The binder, a nanobody, covered a patch of a ParB-like nuclease domain from Pseudomonadota where helices bearing methionine and leucine side chains met several loops.

Target sequence: MIKPMITQIFQSVGATLNPESPPLISCQKHLDMNVVRNKMAHFQVFVVRVHDVELRGKRYWLVVDGHHNLAAALLSGKPIKWKEPPRKYQNIMKKYTASELEHFLIQNVTDSPHFYVATGRTVMELL

Starting nanobody: QVQLQESGGGLVQPGGSLRLSCAASGTDLRISVMGWYRQAPGKERELVASILNERLTAYAESVEGRFTISRDNVKNTLYLQMNSLKPEDTAMYYCRDNLRRSWGQGTQVTVSS

This is the structural model for those sequences.
Amino acid sequence: MIKPMITQIFQSVGATLNPESPPLISCQKHLDMNVVRNKMAHFQVFVVRVHDVELRGKRYWLVVDGHHNLAAALLSGKPIKWKEPPRKYQNIMKKYTASELEHFLIQNVTDSPHFYVATGRTVMELL
Amino acid sequence: QVQLQESGGGLVQPGGSLRLSCAASGTDLRISVMGWYRQAPGKERELVASILNERLTAYAESVEGRFTISRDNVKNTLYLQMNSLKPEDTAMYYCRDNLRRSWGQGTQVTVSS
Repeated sequence: MIKPMITQIFQSVGATLNPESPPLISCQKHLDMNVVRNKMAHFQVFVVRVHDVELRGKRYWLVVDGHHNLAAALLSGKPIKWKEPPRKYQNIMKKYTASELEHFLIQNVTDSPHFYVATGRTVMELL
Repeated sequence: QVQLQESGGGLVQPGGSLRLSCAASGTDLRISVMGWYRQAPGKERELVASILNERLTAYAESVEGRFTISRDNVKNTLYLQMNSLKPEDTAMYYCRDNLRRSWGQGTQVTVSS
């Protein structure tokens, strides 16, 4: 469950871009750059949805929606509106214990191992 | 504390080239999202080029094919190679660390015959 205080922090500062926030990670490396460039040209603010989760003893903000929006915002320097995961995602995640959720998130990657968004480097402790 | 210092601007004839440099301290360019912006008199600052993760670059349509953003990880310096310059490129050019929201002081580029 994402708390209101965390949501306020997301809205005021790009969470992955502040050393005091949990590292931002993703498991989707492949992006359609035509989509990214189009978003950069047509939007002034970008919604990115993150799951605030502890995995193997360390806290992360895992991107669960808005991967193209994130790239567009970072490349354009335009603001990000960080939001909690979609309701469907939250409803699915409620079905797991904390241990089951951790196992699922570590194992169920999209197209790459988890990586730090800011650097592109693999999160080795989650392999 | 991020500090960004641009250099390399100047007066050049149309069709000429310049290479702008942005020396950075207090931030590691390899793990930041860097951009070049420009502001012509009476206009708002606009993005010229940006770079994220070696492979992800973006350019304004007006400069694509003529300008190239790059960085030197050893010198911690961001570059903008500007070729085939036009009078419309005349502006103050700024380096920005988009993660830290930090700006440099700017360097003037003037393209005139």

All structures and outcomes here came from computation, and none was measured in an experiment. Residues are numbered sequentially along each chain, not by an antibody scheme. Each step mutated the parent sequence, meaning the best nanobody up to that point.

## Step 1: positions 52, 53 and 98

This step changed leucine 52 to phenylalanine, asparagine 53 to alanine and asparagine 98 to tyrosine. Leu52 had rested on target Leu74 and Leu75, Asn53 had grazed the loop around target Thr119, and Asn98 had hydrogen-bonded to the backbone of target Leu74.

Once these mutations were in the sequence, predicted affinity was lower. No reliable binding pose emerged. The aromatic rings may have crowded the helix, although no single mutation could be blamed.

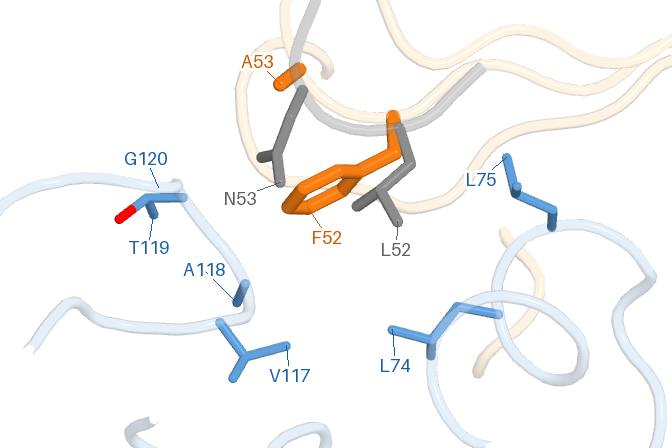
Leucine 52 to phenylalanine and asparagine 53 to alanine, overlaid on the parent pose near target Leu74, Leu75 and Thr119, with old side chains gray, new ones orange and the target blue. Throughout, dashed lines are the polar contacts of just the one model drawn; the text goes by what most predictions agree on, which may be fewer bonds.

## Step 2: positions 31 and 33

In CDR1, the mutations were isoleucine 31 to arginine and valine 33 to asparagine. Ile31 had lain against target Thr119, and Val33 against target Leu74.

The variant's computed affinity for the target decreased. Its placement was uncertain, perhaps because polar side chains were poor substitutes at these packing contacts.

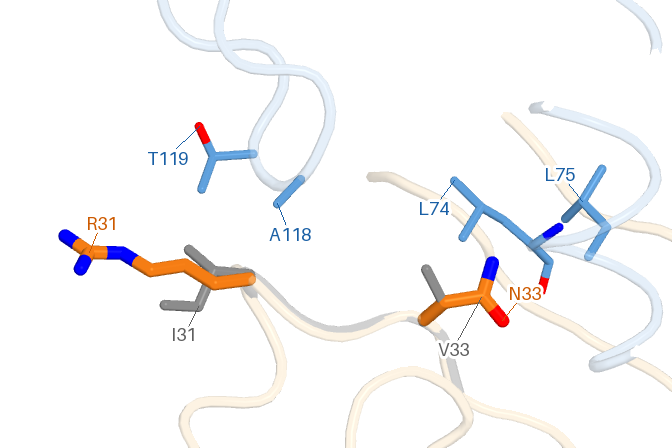
Valine 33 to asparagine and isoleucine 31 to arginine, overlaid on the parent pose near target Leu74 and Thr119.

## Step 3: positions 30 and 56

Next came arginine 30 to glutamate and leucine 56 to tyrosine. Arg30 had lacked a consistent partner, while Leu56 had touched target Met33 and Leu75.

For this variant, the interface was predicted to bind better, and it became the parent sequence. Glu30 formed a salt bridge with target Arg121. Tyr56 lay against target Leu31 and Met33 and hydrogen-bonded to the backbone of target Lys29. The pose shifted, bringing Leu52 onto target Ala71 and Asn53 onto target Thr119 and Gly120. Both the complementary charge and the hydroxyl-bearing ring plausibly helped.

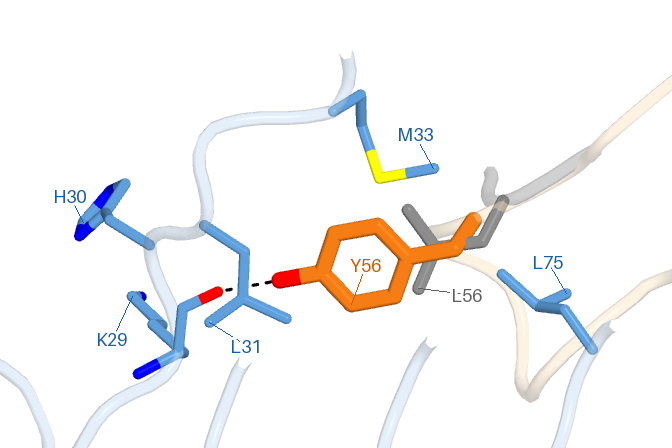
Leucine 56 to tyrosine beside target Lys29, Leu31 and Met33.

## Step 4: positions 31, 56 and 100

This step combined isoleucine 31 to valine, tyrosine 56 to histidine and arginine 100 to histidine. Ile31 had touched target Thr119, Tyr56 had engaged target Lys29, Leu31 and Met33, and Arg100 had made no lasting contact.

With these mutations in place, expected affinity was lower. Val31 still met target Thr119 and His100 reached target Leu17, but His56 retained only target Met33. Leu52 and Asn53 also lost some packing. The shorter reach of histidine at 56 was one likely cost.

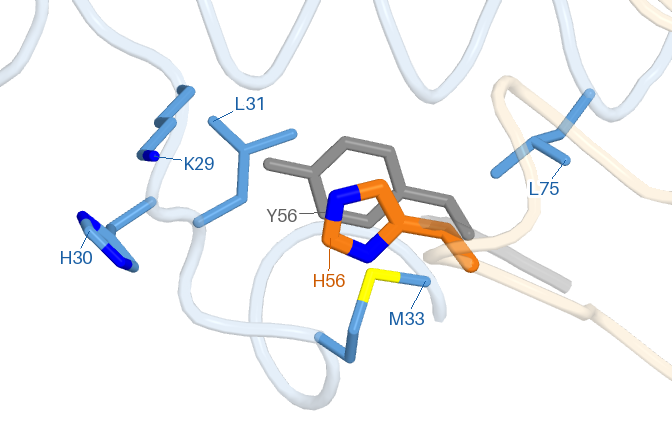
Tyrosine 56 to histidine beside target Lys29, Leu31 and Met33.

## Step 5: positions 31 and 58

Isoleucine 31 to valine returned, now with alanine 58 to valine. Ile31 had contacted target Thr119, and Ala58 had sat against target Met40 and Leu75.

The variant's modelled affinity increased, and both mutations were carried forward. The valines kept the same partners, while Asn98 gained a hydrogen bond to the backbone of target Leu75. Val58 may have filled its hydrophobic site more fully, though its effect was not isolated.

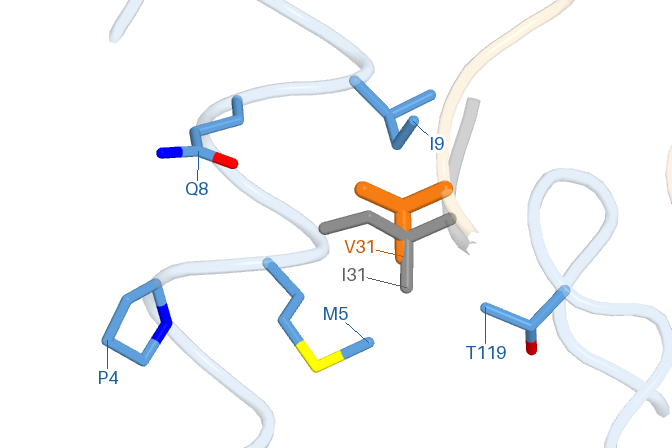
Isoleucine 31 to valine near target Gln8, Ile9 and Thr119.

## Step 6: positions 31 and 99

The mutations were valine 31 to methionine and leucine 99 to histidine. In the parent sequence, Val31 had touched target Thr119, and Leu99 target Val13.

For this variant, the modelled interface bound far worse. Met31 stayed on target Thr119, and His99 lay against target Leu17 instead. These modest contact changes did not explain so large a loss.

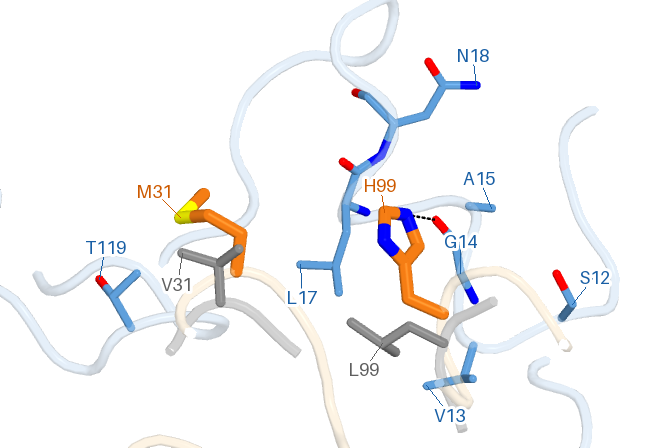
Leucine 99 to histidine and valine 31 to methionine near target Val13, Leu17 and Thr119.

## Step 7: positions 29 and 99

Leucine 29 to isoleucine was paired with leucine 99 to tyrosine. Leu29 had had no regular partner, whereas Leu99 had leaned on target Val13.

Once both were present, predicted affinity was much lower. Ile29 stayed unengaged, and Tyr99 met target Leu17. Leu52 left target Leu74, while Asn53 and Asn98 lost hydrogen bonds to target Val117 and Leu75, respectively. In this sequence background, accommodating the ring may have disturbed the surrounding interface.

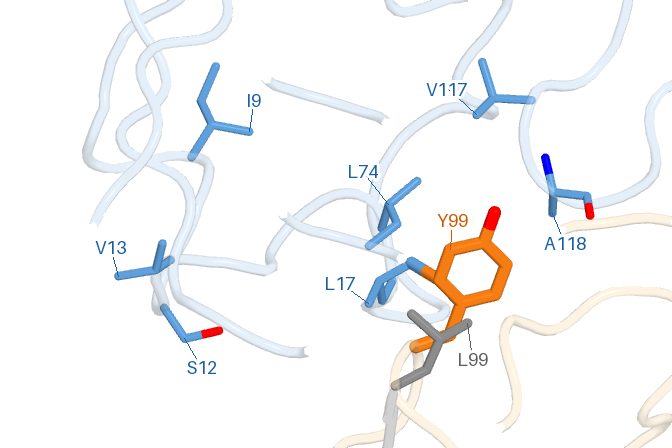
Leucine 99 to tyrosine among target Val13, Leu17 and Val117.

## Step 8: positions 33, 50 and 98

This step changed valine 33 to phenylalanine, serine 50 to phenylalanine and asparagine 98 to histidine. Val33 had touched target Leu74, Ser50 had hydrogen-bonded to the target backbone at Leu75, and Asn98 had done so at both leucines.

The variant's computed affinity decreased sharply, and no dependable pose was found. Bulky rings probably fitted badly where small side chains had approached the target's main chain.

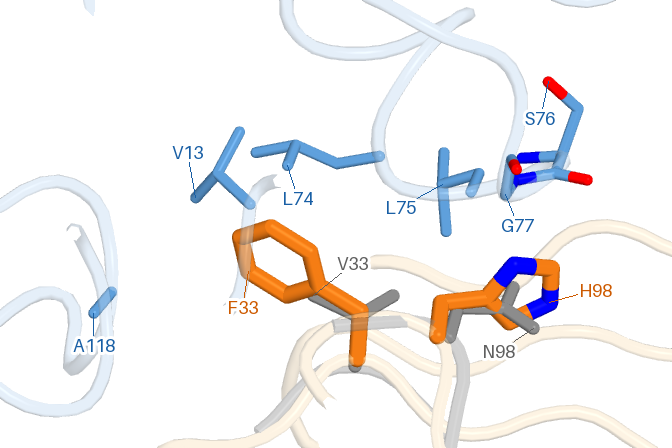
Asparagine 98 to histidine and valine 33 to phenylalanine, overlaid on the parent pose near target Leu74 through Gly77.

## Step 9: positions 30, 33 and 57

The mutations were glutamate 30 to lysine, valine 33 to isoleucine and threonine 57 to leucine. Glu30 had paired with target Arg121, Val33 had met target Leu74, and Thr57 had brushed target Met33.

This variant's interface was predicted to bind far worse, and its contacts could not be assigned reliably. Lysine could have repelled target Arg121, but crowding by Ile33 was also possible.

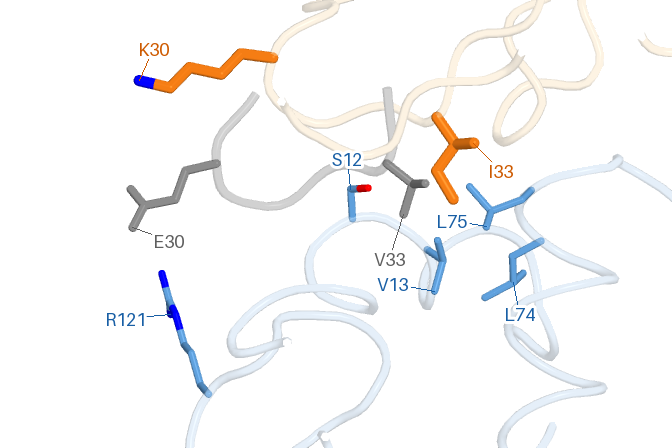
Valine 33 to isoleucine and glutamate 30 to lysine near target Leu74 and Arg121.

## Step 10: positions 51 and 98

Isoleucine 51 to glutamine came with asparagine 98 to aspartate. Ile51 had only skimmed target Leu75, while Asn98 had bonded to the backbone of target Leu74 and Leu75.

With this pair in the sequence, expected affinity was much lower, and the pose was unresolved. Aspartate resembles asparagine in shape but cannot donate hydrogen bonds to backbone carbonyls, which may have mattered. Gln51 might also have unsettled the nanobody's own packing.

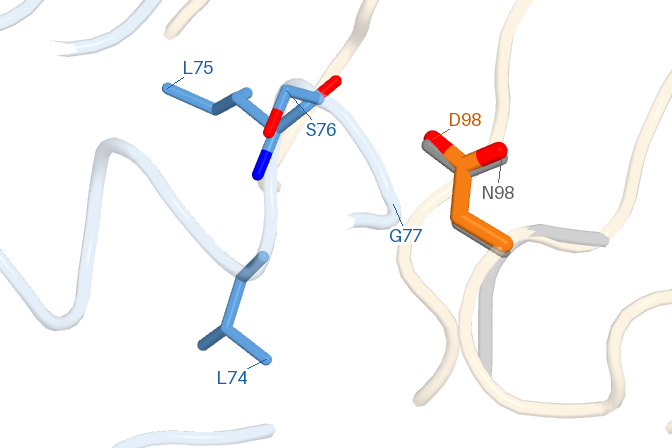
Asparagine 98 to aspartate, overlaid on the parent pose beside target Leu74 through Gly77.

## Step 11: positions 31 and 56

Next were valine 31 to tryptophan and tyrosine 56 to phenylalanine. Val31 had rested on target Thr119, and Tyr56 had bonded to target Lys29 while covering target Leu31 and Met33.

The variant's predicted affinity fell steeply, leaving no trustworthy pose. Phenylalanine lacks tyrosine's hydrogen-bonding hydroxyl and tryptophan is far larger than valine, so either could have been responsible.

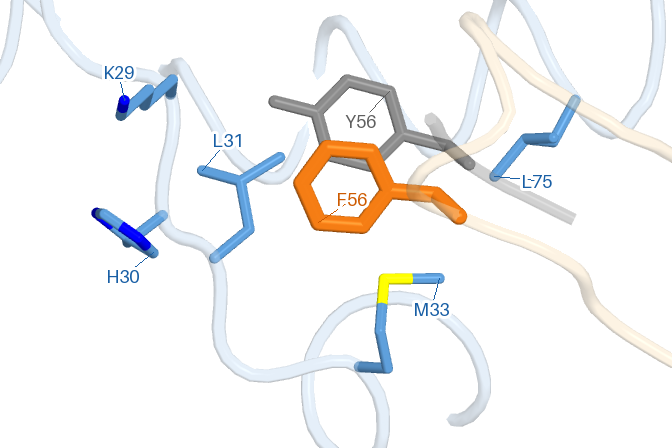
Tyrosine 56 to phenylalanine beside target Lys29, Leu31 and Met33.

## Step 12: positions 52 and 96

This step changed leucine 52 to histidine and arginine 96 to lysine. Leu52 had nestled against target Leu74 and Leu75, and Arg96 had lightly touched target Ser76 and Gly77.

For this variant, the computed interface bound far worse, with no settled placement. A polar ring may have suited the target's leucines poorly, though a cost from Lys96 could not be excluded.

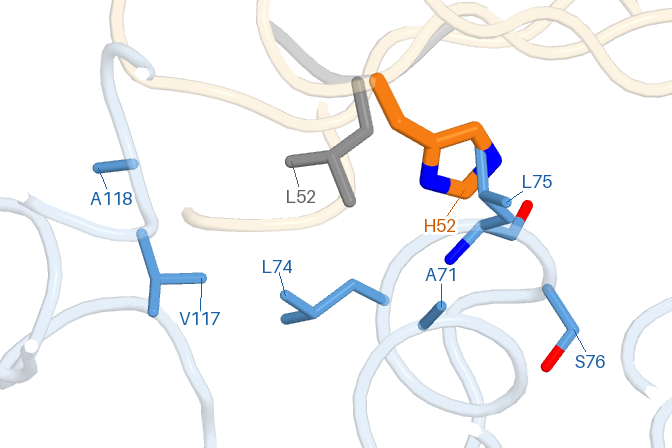
Leucine 52 to histidine, overlaid on the parent pose near target Ala71, Leu74 and Leu75.

## Step 13: positions 52, 56 and 59

In CDR2, the mutations were leucine 52 to valine, tyrosine 56 to isoleucine and tyrosine 59 to glutamate. Leu52 had contacted target Leu74 and Leu75, Tyr56 had engaged target Lys29, Leu31 and Met33, and Tyr59 had grazed target Arg37.

Once these were introduced, modelled affinity was much lower. No convincing pose remained, possibly because the shorter side chains at 52 and 56 fell short of their partners.

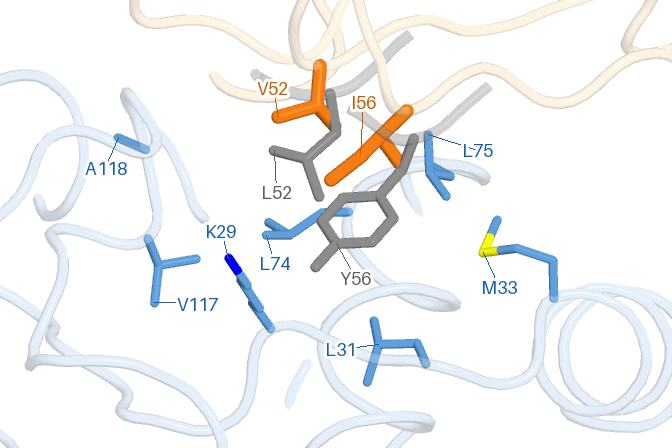
Tyrosine 56 to isoleucine and leucine 52 to valine, overlaid on the parent pose near target Lys29, Met33 and Leu75.

## Step 14: positions 55, 99 and 101

This step combined arginine 55 to alanine, leucine 99 to tyrosine and arginine 101 to glycine. Arg55 had lain against target Lys29, and Leu99 against target Val13, which Arg101 had just reached.

The variant's predicted affinity increased, making it the parent sequence. In a shifted pose, Tyr99 covered target Val117 and Ala118, and the backbones of Tyr99 and Gly101 hydrogen-bonded to target Thr16. Ser32 bonded to the backbone of target Val117 and Ala118. Ala55 had no stable partner, and Leu52 and Asn53 gave up some contacts.

Tyr99 had been part of a large predicted loss in step 7, so context seemed to matter. Glycine's flexibility may have let CDR3 settle differently, and removing Arg55 may have eased repulsion from target Lys29.

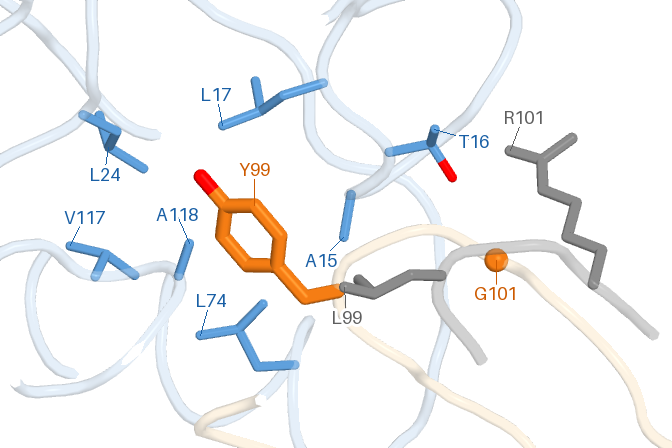
Leucine 99 to tyrosine and arginine 101 to glycine near target Thr16, Val117 and Ala118.

## Step 15: positions 56, 58 and 98

The mutations were tyrosine 56 to serine, valine 58 to isoleucine and asparagine 98 to leucine. Tyr56 had bonded to the target backbone at Lys29 and Leu31, and Asn98 at target Leu74. Val58 had touched target Met40 and Leu75.

This variant's interface was expected to bind far worse, and its pose was uncertain. Serine lacks tyrosine's reach and a leucine side chain cannot hydrogen-bond, so both anchors were probably compromised.

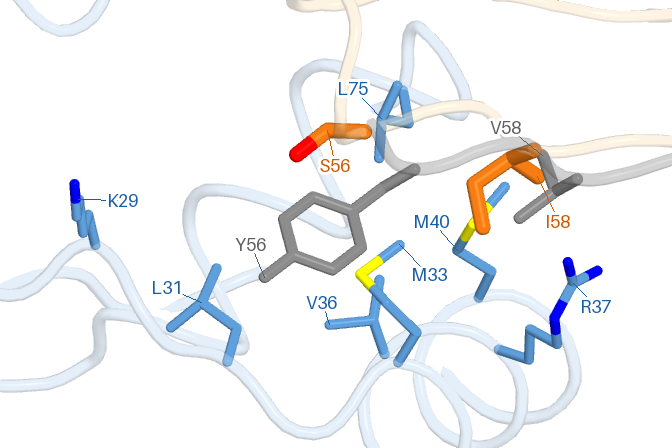
Valine 58 to isoleucine and tyrosine 56 to serine near target Lys29, Met33 and Met40.

## Step 16: positions 28, 29 and 57

This step changed aspartate 28, leucine 29 and threonine 57 each to isoleucine. Asp28 and Leu29 had made no persistent contact, and the backbone of Thr57 had hydrogen-bonded to target Arg37.

With the isoleucines in place, predicted affinity was about the same, and the parent sequence was retained. Ile28 and Ile29 stayed unengaged, and Ile57 kept the bond, presumably because it needed only the main chain.

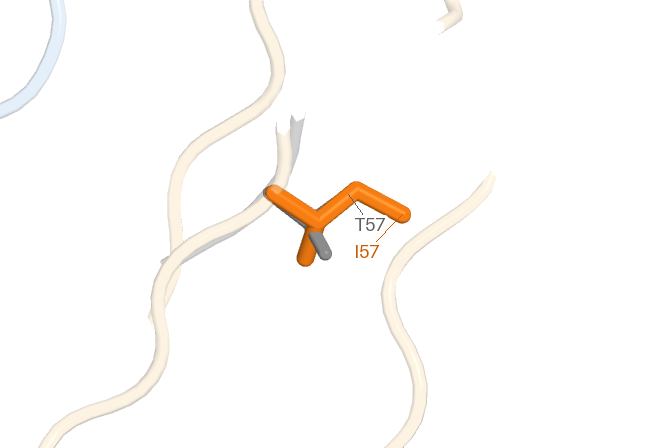
Threonine 57 to isoleucine, with no target residue near enough to be drawn.

## Step 17: positions 56, 58 and 96

The mutations were tyrosine 56 to glutamine, valine 58 to methionine and arginine 96 to asparagine. Tyr56 had engaged target Lys29, Leu31 and Met33, Val58 had met target Met40 and Leu75, and Arg96 had bonded to the backbone of target Gly77.

The variant's computed affinity decreased greatly, and it could not be placed reliably. Loss of the ring, extra length at 58 and shorter reach at 96 could each have contributed.

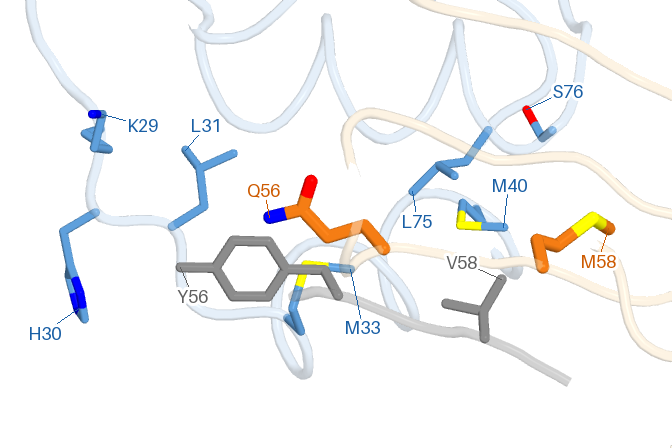
Tyrosine 56 to glutamine and valine 58 to methionine near target Leu31, Met33 and Met40.

## The resulting design

The best design came from step 14 and was predicted to bind far better than the start. It carried Glu30, Val31, Ala55, Tyr56, Val58, Tyr99 and Gly101.

Final nanobody: QVQLQESGGGLVQPGGSLRLSCAASGTDLEVSVMGWYRQAPGKERELVASILNEAYTVYAESVEGRFTISRDNVKNTLYLQMNSLKPEDTAMYYCRDNYRGSWGQGTQVTVSS

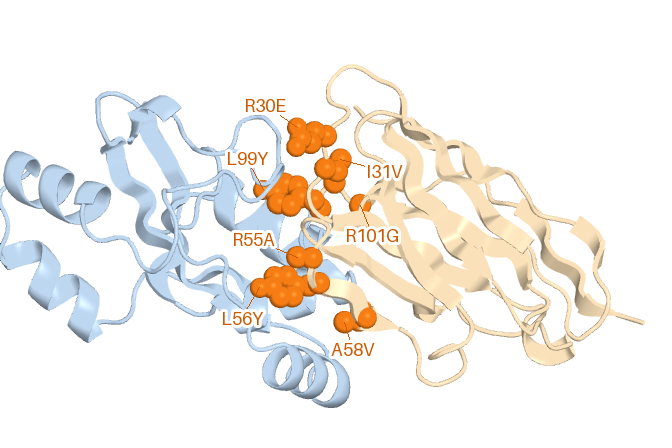
The whole final complex, with the target pale blue, the binder pale orange and side chains that differ from the start as orange spheres.

The predictions favored a close fit around target Leu74 and Leu75, with moderately sized hydrophobic side chains at binder Val33, Leu52 and Val58. Around them, binder Tyr37, Ser50, Arg96 and Asn98 supplied hydrogen bonds to the target backbone from Leu74 to Gly77.

Farther out, they favored an acidic binder residue at 30 facing target Arg121, and tyrosine at 56 to combine packing with bonds to the target backbone. Binder Tyr99 was favored only alongside Ala55 and Gly101, with the CDR3 main chain meeting target Thr16.

The predictions argued against aromatic bulk at binder positions 31, 33, 50, 52 and 98, against positive charge at 30, and against replacing Val33, Leu52, Tyr56 or Asn98. Because mutations always came in groups, each of these preferences remained an inference.